Interviewer: The target is bacterial N-acetylglutamate synthase, possibly just one domain of it: MQYDLEGKMFRLVSATSNGQVDENTIFKYHQNGIRVWAEYSGGAILVGHLVATQNHDGSLEMLYHHIAENNQIMYGKCHSIPSRNKDGKLRFEEHWEWLSGDCSQGQSTILEL

The starting nanobody, numbered sequentially, is: EVQLVESGGGLVQTGGSLRLSCTASGSISRFFIMGWYRQVPGTQYELVAGIISSGNTFYEDSVKGRFTISRDNAKNTLYLQMNSLKPEDTGMYYCAGEDRNDEDTSWGQGTQVTVSS

Predicted structure:
Amino acid sequence: MQYDLEGKMFRLVSATSNGQVDENTIFKYHQNGIRVWAEYSGGAILVGHLVATQNHDGSLEMLYHHIAENNQIMYGKCHSIPSRNKDGKLRFEEHWEWLSGDCSQGQSTILEL
Amino acid sequence: EVQLVESGGGLVQTGGSLRLSCTASGSISRFFIMGWYRQVPGTQYELVAGIISSGNTFYEDSVKGRFTISRDNAKNTLYLQMNSLKPEDTGMYYCAGEDRNDEDTSWGQGTQVTVSS
Repeated sequence: MQYDLEGKMFRLVSATSNGQVDENTIFKYHQNGIRVWAEYSGGAILVGHLVATQNHDGSLEMLYHHIAENNQIMYGKCHSIPSRNKDGKLRFEEHWEWLSGDCSQGQSTILEL
Repeated sequence: EVQLVESGGGLVQTGGSLRLSCTASGSISRFFIMGWYRQVPGTQYELVAGIISSGNTFYEDSVKGRFTISRDNAKNTLYLQMNSLKPEDTGMYYCAGEDRNDEDTSWGQGTQVTVSS
């Protein structure tokens, strides 16, 4: 699946309860070739950053980290699967795992603004 | 179905100001997020500014510091205050709103902004 993330912004649509990103968090994505990165903040996230590489099928292999409202540093990994909604907006189904805290796994969906 | 209607566009000189309005046929509180987009014919829509139901705002880099998005829930109206306008700001401006769970975007019909040198 082809797409270009440079300059695109995303919001959370849904997530499992063990996530810290909420509906007030905004992601700003960048892309150069297969190299992807983003900043995110808002809601419970004070400062967040991720890096990823894009696979041939369009999926992303990602590491993320952020400072939460309680000043806790949290980090994890994520496999993101792209799709488009009926309006053609990019959508990612995110399969993540905390590498800090309780090390639990979760899922979320983000949608292009 | 909520309808969105933009107004306030027009012709203005470089350095001038315009205030765009977007009036909804129903309560704008139904929208989790609202925004302004612009398009020059033959290009993709560009997100200009947005506002979340919490009140937090975000802006495209080229308009930051010059444009201000706001909303008035009592009047069911979204605003875009555009200051220090440049010819590069010329385009058709659209108001849009998204429900939290629908992933559907409600779009207005647009209002033309033309900035002359």

All structures and effects here are computed from models of the interface, not measured.

What does the first round, E103→M/T105→Q in the binder's CDR3, do?

Designer: E103 starts out salt-bridged to target R91 and resting on L111, while T105 hydrogen-bonds to target K89. The variant is predicted to bind more weakly. M103 finds no stable partner and Q105 only grazes K89, so either lost polar contact could be responsible.

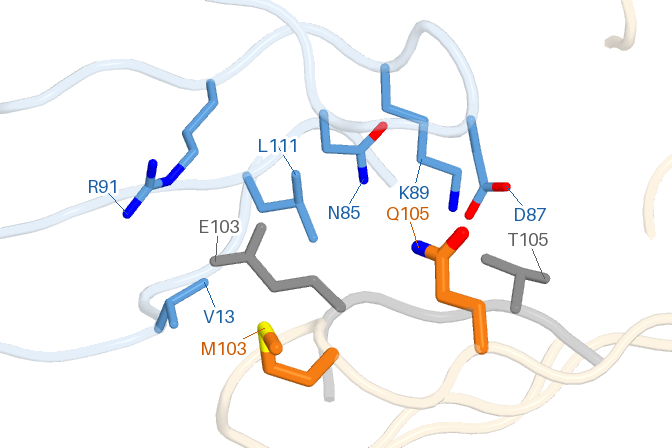
E103→M/T105→Q near target K89, R91 and L111, with old side chains gray, new ones orange and target residues blue. Throughout, dashed lines are the polar contacts of just the one model drawn; the text goes by what most predictions agree on, which may be fewer bonds.

Interviewer: Back on the starting design, what about F32→Y/E103→Y?

Designer: F32, in CDR1, lies against target R11 and E23, and E103 has its R91 bridge. Predicted binding is far weaker. The complex has no reliable pose, so I can't separate the two tyrosines' effects.

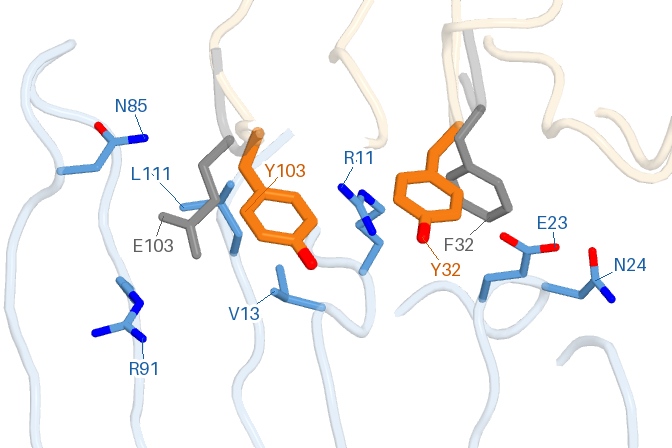
F32→Y/E103→Y with target R11, E23, R91 and L111.

Interviewer: And Y59→W/E103→N?

Designer: Y59, in CDR2, only brushes target M9, and E103 again gives up its charge. This is predicted to bind about as tightly, so the starting design stays. W59 remains peripheral, N103 makes a backbone hydrogen bond with target K86, and binder D102 picks up target N85 as some other contacts fade. Apparently the R91 bridge can be compensated for.

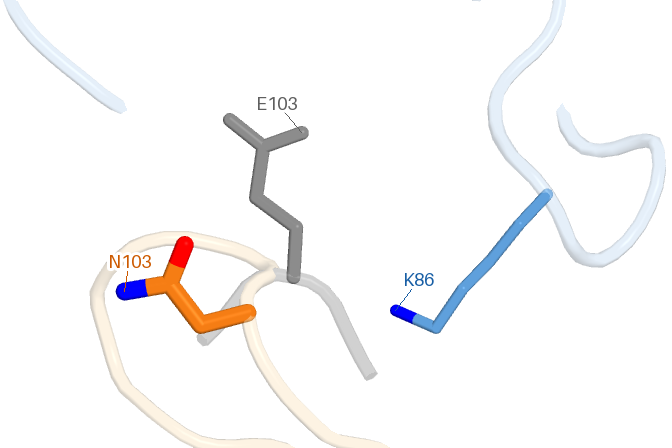
E103→N beside target K86, with the old binder overlaid on the new pose.

Interviewer: What happens with F32→H alone?

Designer: It replaces the phenyl ring lying on target R11 and E23. The design is predicted to bind far more tightly and becomes the current lead. H32 still rests on E23 but also hydrogen-bonds to its backbone, which phenylalanine's ring cannot do. That likely explains the gain, perhaps helped by new CDR3 contacts with target R11 and V13.

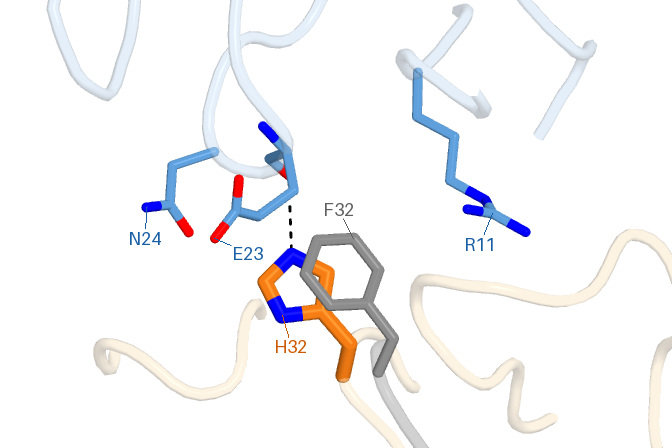
F32→H with target R11, E23 and N24.

Interviewer: Building on that, E98→P/D102→I?

Designer: In CDR3, E98 lies against target R11 and forms salt bridges with both it and K89, while D102 has a backbone hydrogen bond with R11. The pair is predicted to bind more weakly and is dropped. P98 still touches R11, but the bridges are gone and I102 hardly reaches it. Removing two acids from a basic patch is a plausible cause.

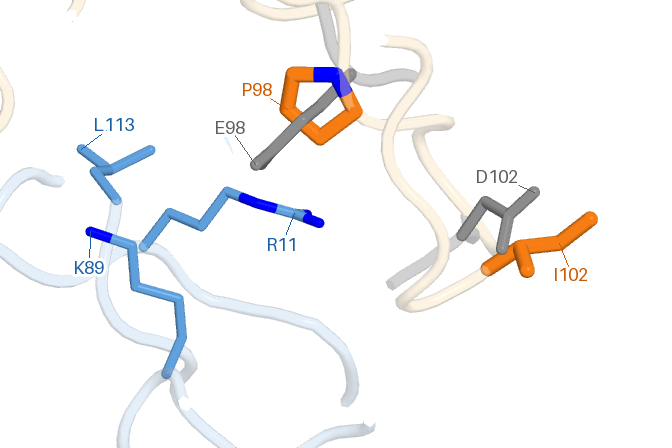
E98→P/D102→I near target R11 and K89.

Interviewer: How does E103→Y fare by itself?

Designer: In the current lead, E103 touches target V13 and L111, makes a backbone hydrogen bond with N85 and pairs with R91. With tyrosine, the design is predicted to bind far more weakly, and no dependable pose emerges. Since asparagine was tolerated in its pairing, I suspect bulk more than lost charge. This replacement could also account for the second round's result.

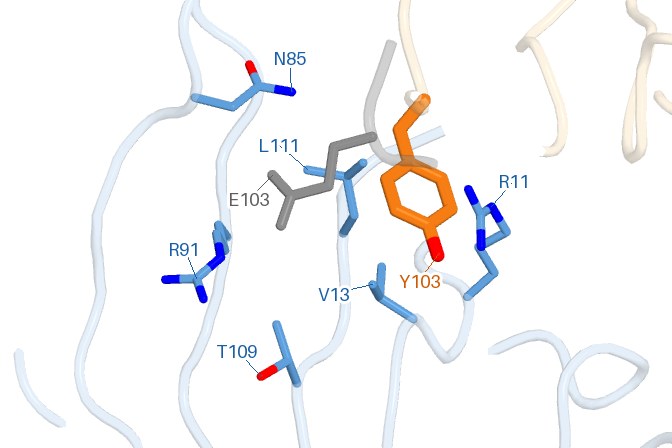
E103→Y among target V13, N85, R91 and L111.

Interviewer: Next is N56→R/R100→K.

Designer: N56, in CDR2, has no lasting target contact, and R100, in CDR3, forms a salt bridge with target E23. Together they are predicted to bind more tightly, giving a new current lead. R56 hydrogen-bonds to the backbone of target N24 and S41, bonds further with S41 and lies on I26. K100 keeps the E23 bridge and adds a backbone bond with R11. Arginine's reach at 56 is an appealing explanation, though neither replacement appears alone.

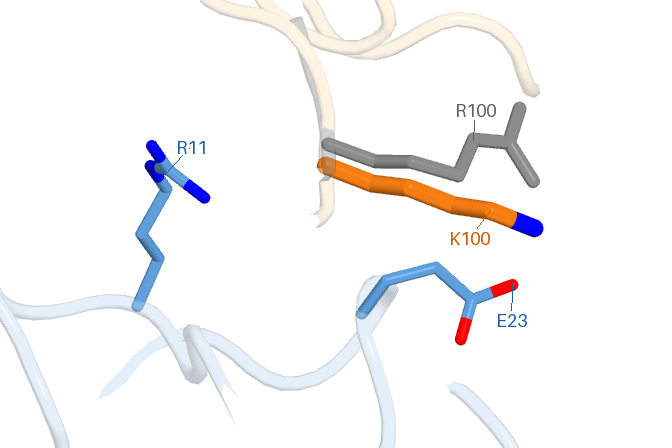
R100→K with target R11 and E23.

Interviewer: What about F58→Y/D104→Y?

Designer: F58, in CDR2, covers the target's hydrophobic M9, I26 and L113, whereas D104, in CDR3, now only skims target K86. Tighter binding is predicted, and both replacements join the current lead. Y58 covers the same patch, and Y104 has no consistent contact. Elsewhere, binder Y37 settles against target K89 and binder D102 shifts from target R11 to N85 and L111, while K100 loses its salt bridge. The benefit may be indirect, and I can't assign it to either tyrosine.

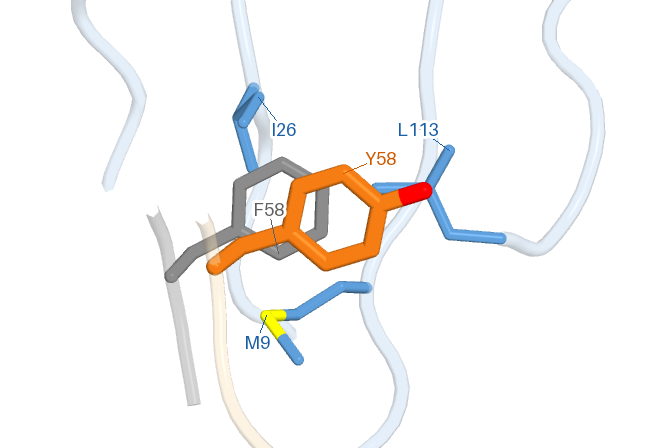
F58→Y over target M9, I26 and L113.

Interviewer: Then S54→L/Y58→E?

Designer: S54, in CDR2, is just within reach of target N24, and Y58 sits on that hydrophobic patch. This version is predicted to bind far more weakly and is set aside. L54 rests on N24. E58 keeps M9 and I26, loses L113 and bridges to target K28, while binder D61 loses its own K28 bridge. Trading a ring for a charge on a greasy surface probably costs, although leucine may contribute.

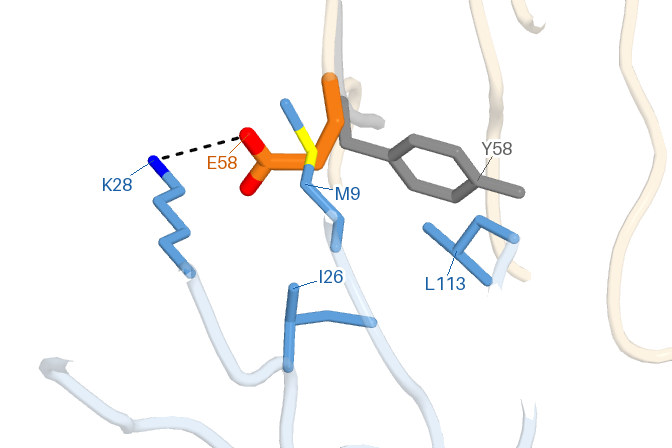
Y58→E with target M9, I26, K28 and L113.

Interviewer: And S54→H/K100→T?

Designer: S54 has only that faint N24 contact, while K100 leans on target E23 and makes a backbone bond with R11. Much weaker binding is predicted, so neither is kept. Without a trustworthy pose, the cause is unclear. Both rounds that enlarge 54 fare poorly, but each includes another replacement.

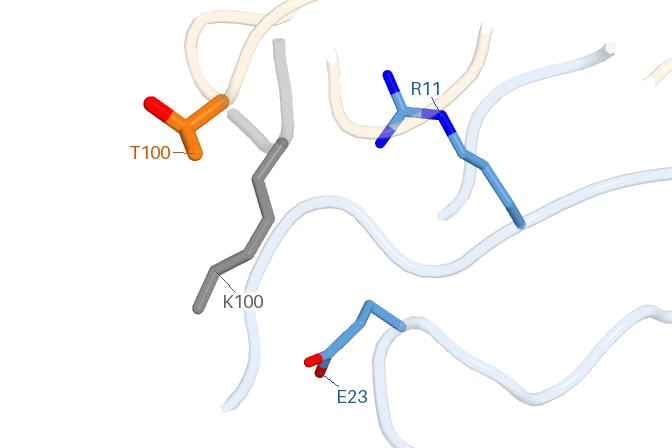
K100→T near target R11 and E23.

Interviewer: What does D99→T/N101→D do in CDR3?

Designer: D99 has a backbone hydrogen bond with target R11, and N101 grazes target V13. Predicted binding is essentially unchanged, and the current lead stands. T99 keeps the bond and D101 stays marginal, which suggests that 99 does not need its charge.

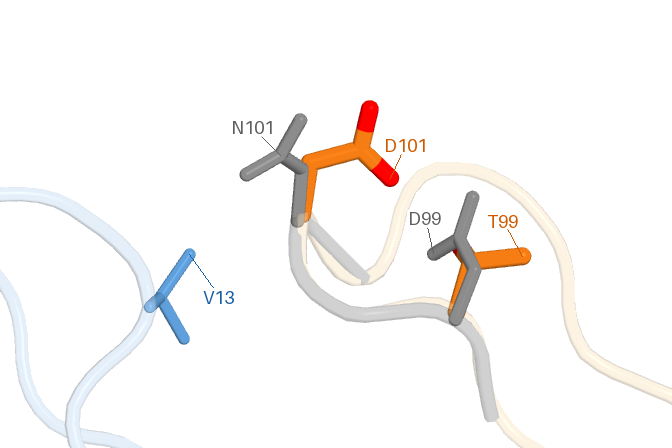
D99→T/N101→D near target V13.

Interviewer: How about Y58→I/T105→I?

Designer: Y58 spans target M9, I26 and L113, and T105 now sits at the fringe of target K86 and D87. The two isoleucines are predicted to make it bind more weakly and aren't retained. They touch the same residues as before, so the contacts don't explain this. A flat ring may simply cover the patch better.

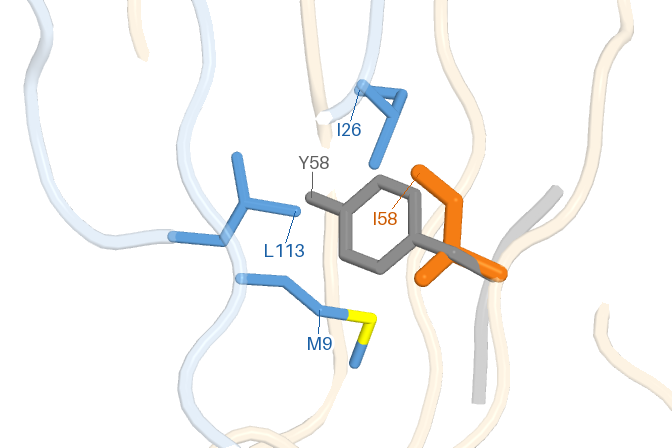
Y58→I against target M9, I26 and L113.

Interviewer: What of I33→T, in CDR1?

Designer: I33 presses against target R11. The variant is predicted to bind about equally, leaving the current lead in place. T33 only brushes R11 and L113, but binder H32 now rests on R11, possibly making up the difference.

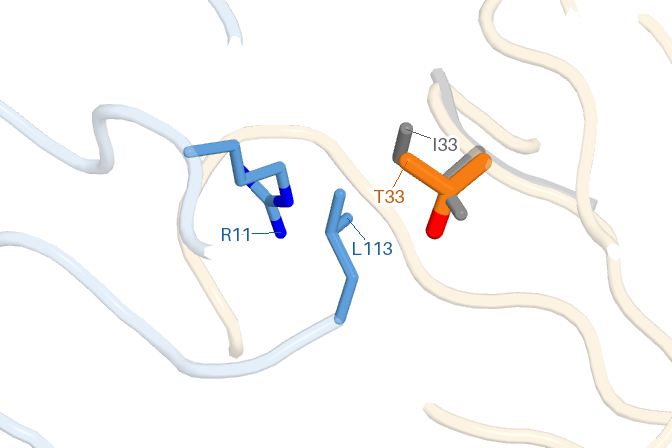
I33→T with target R11 and L113.

Interviewer: And Y59→H?

Designer: Y59 has just its glancing contact with target M9. No real change in binding is predicted, so tyrosine stays. H59 is equally remote, and with tryptophan also tolerated earlier, the choice of ring seems to matter little.

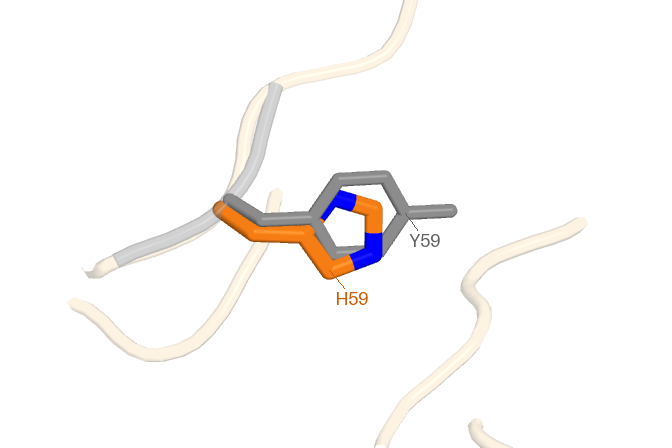
Y59→H, with no target residue near enough to show.

Interviewer: What happens with I33→Q/Y59→E?

Designer: These replace the side chain on target R11 and the ring at the edge of M9. The design is predicted to bind far more weakly and is discarded. It has no convincing pose to interpret. Both positions accept other replacements, so the trouble could be glutamine's length, the added charge or both.

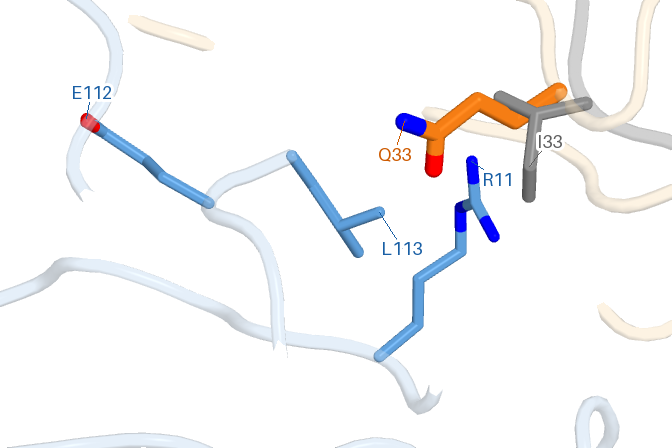
I33→Q near target R11, E112 and L113.

Interviewer: And D99→Y?

Designer: D99 supplies a backbone bond with target R11. With tyrosine there, the binder is predicted to bind more weakly. Y99 hardly meets R11, and binder K100 also loses its backbone bond there, although other CDR3 contacts return. Given that threonine preserved the bond, the large ring probably disturbs the loop's path.

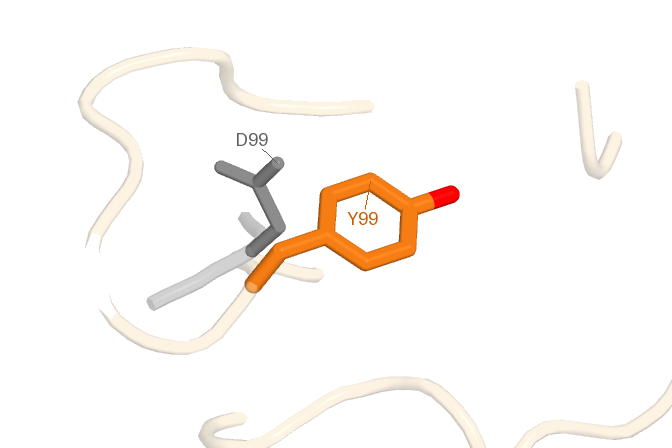
D99→Y, with no target residue close enough to draw.

Interviewer: Which design is best overall?

Designer: The one carrying F32→H/N56→R/F58→Y/R100→K/D104→Y, which is predicted to bind far more tightly than the start, with a confidently modelled interface: EVQLVESGGGLVQTGGSLRLSCTASGSISRFHIMGWYRQVPGTQYELVAGIISSGRTYYEDSVKGRFTISRDNAKNTLYLQMNSLKPEDTGMYYCAGEDKNDEYTSWGQGTQVTVSS

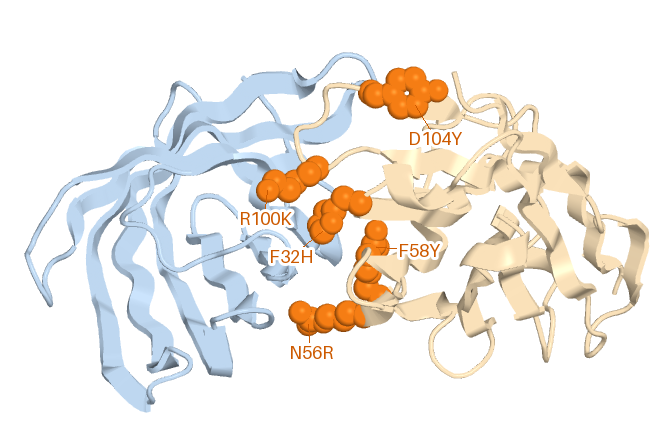
The final complex, with the target pale blue, the binder pale orange and side chains that differ from the start as orange spheres.

Interviewer: So what does this target want from a binder?

Designer: The predictions most clearly favor histidine at binder position 32, hydrogen-bonding to the backbone of target E23. They also favor an aromatic ring at 58 over target M9, I26 and L113, with the binder's framework Y37 and L47 sharing L113. Arginine at 56, reaching target N24 and S41, and lysine at 100, against E23, are favored as a pair.

The target's basic residues are met by binder acids: E98 with R11 and K89, D102 with K86, and D61 with K28. A compact residue at 99 appears to preserve the backbone bonds that it and K100 make with R11, while 59 accepts several rings.

The predictions argue against tyrosine at 99 or 103. On the less certain evidence of paired replacements, they also discourage losing the ring at 58, enlarging 54, removing the acids at 98 and 102 together, and combining glutamine at 33 with glutamate at 59.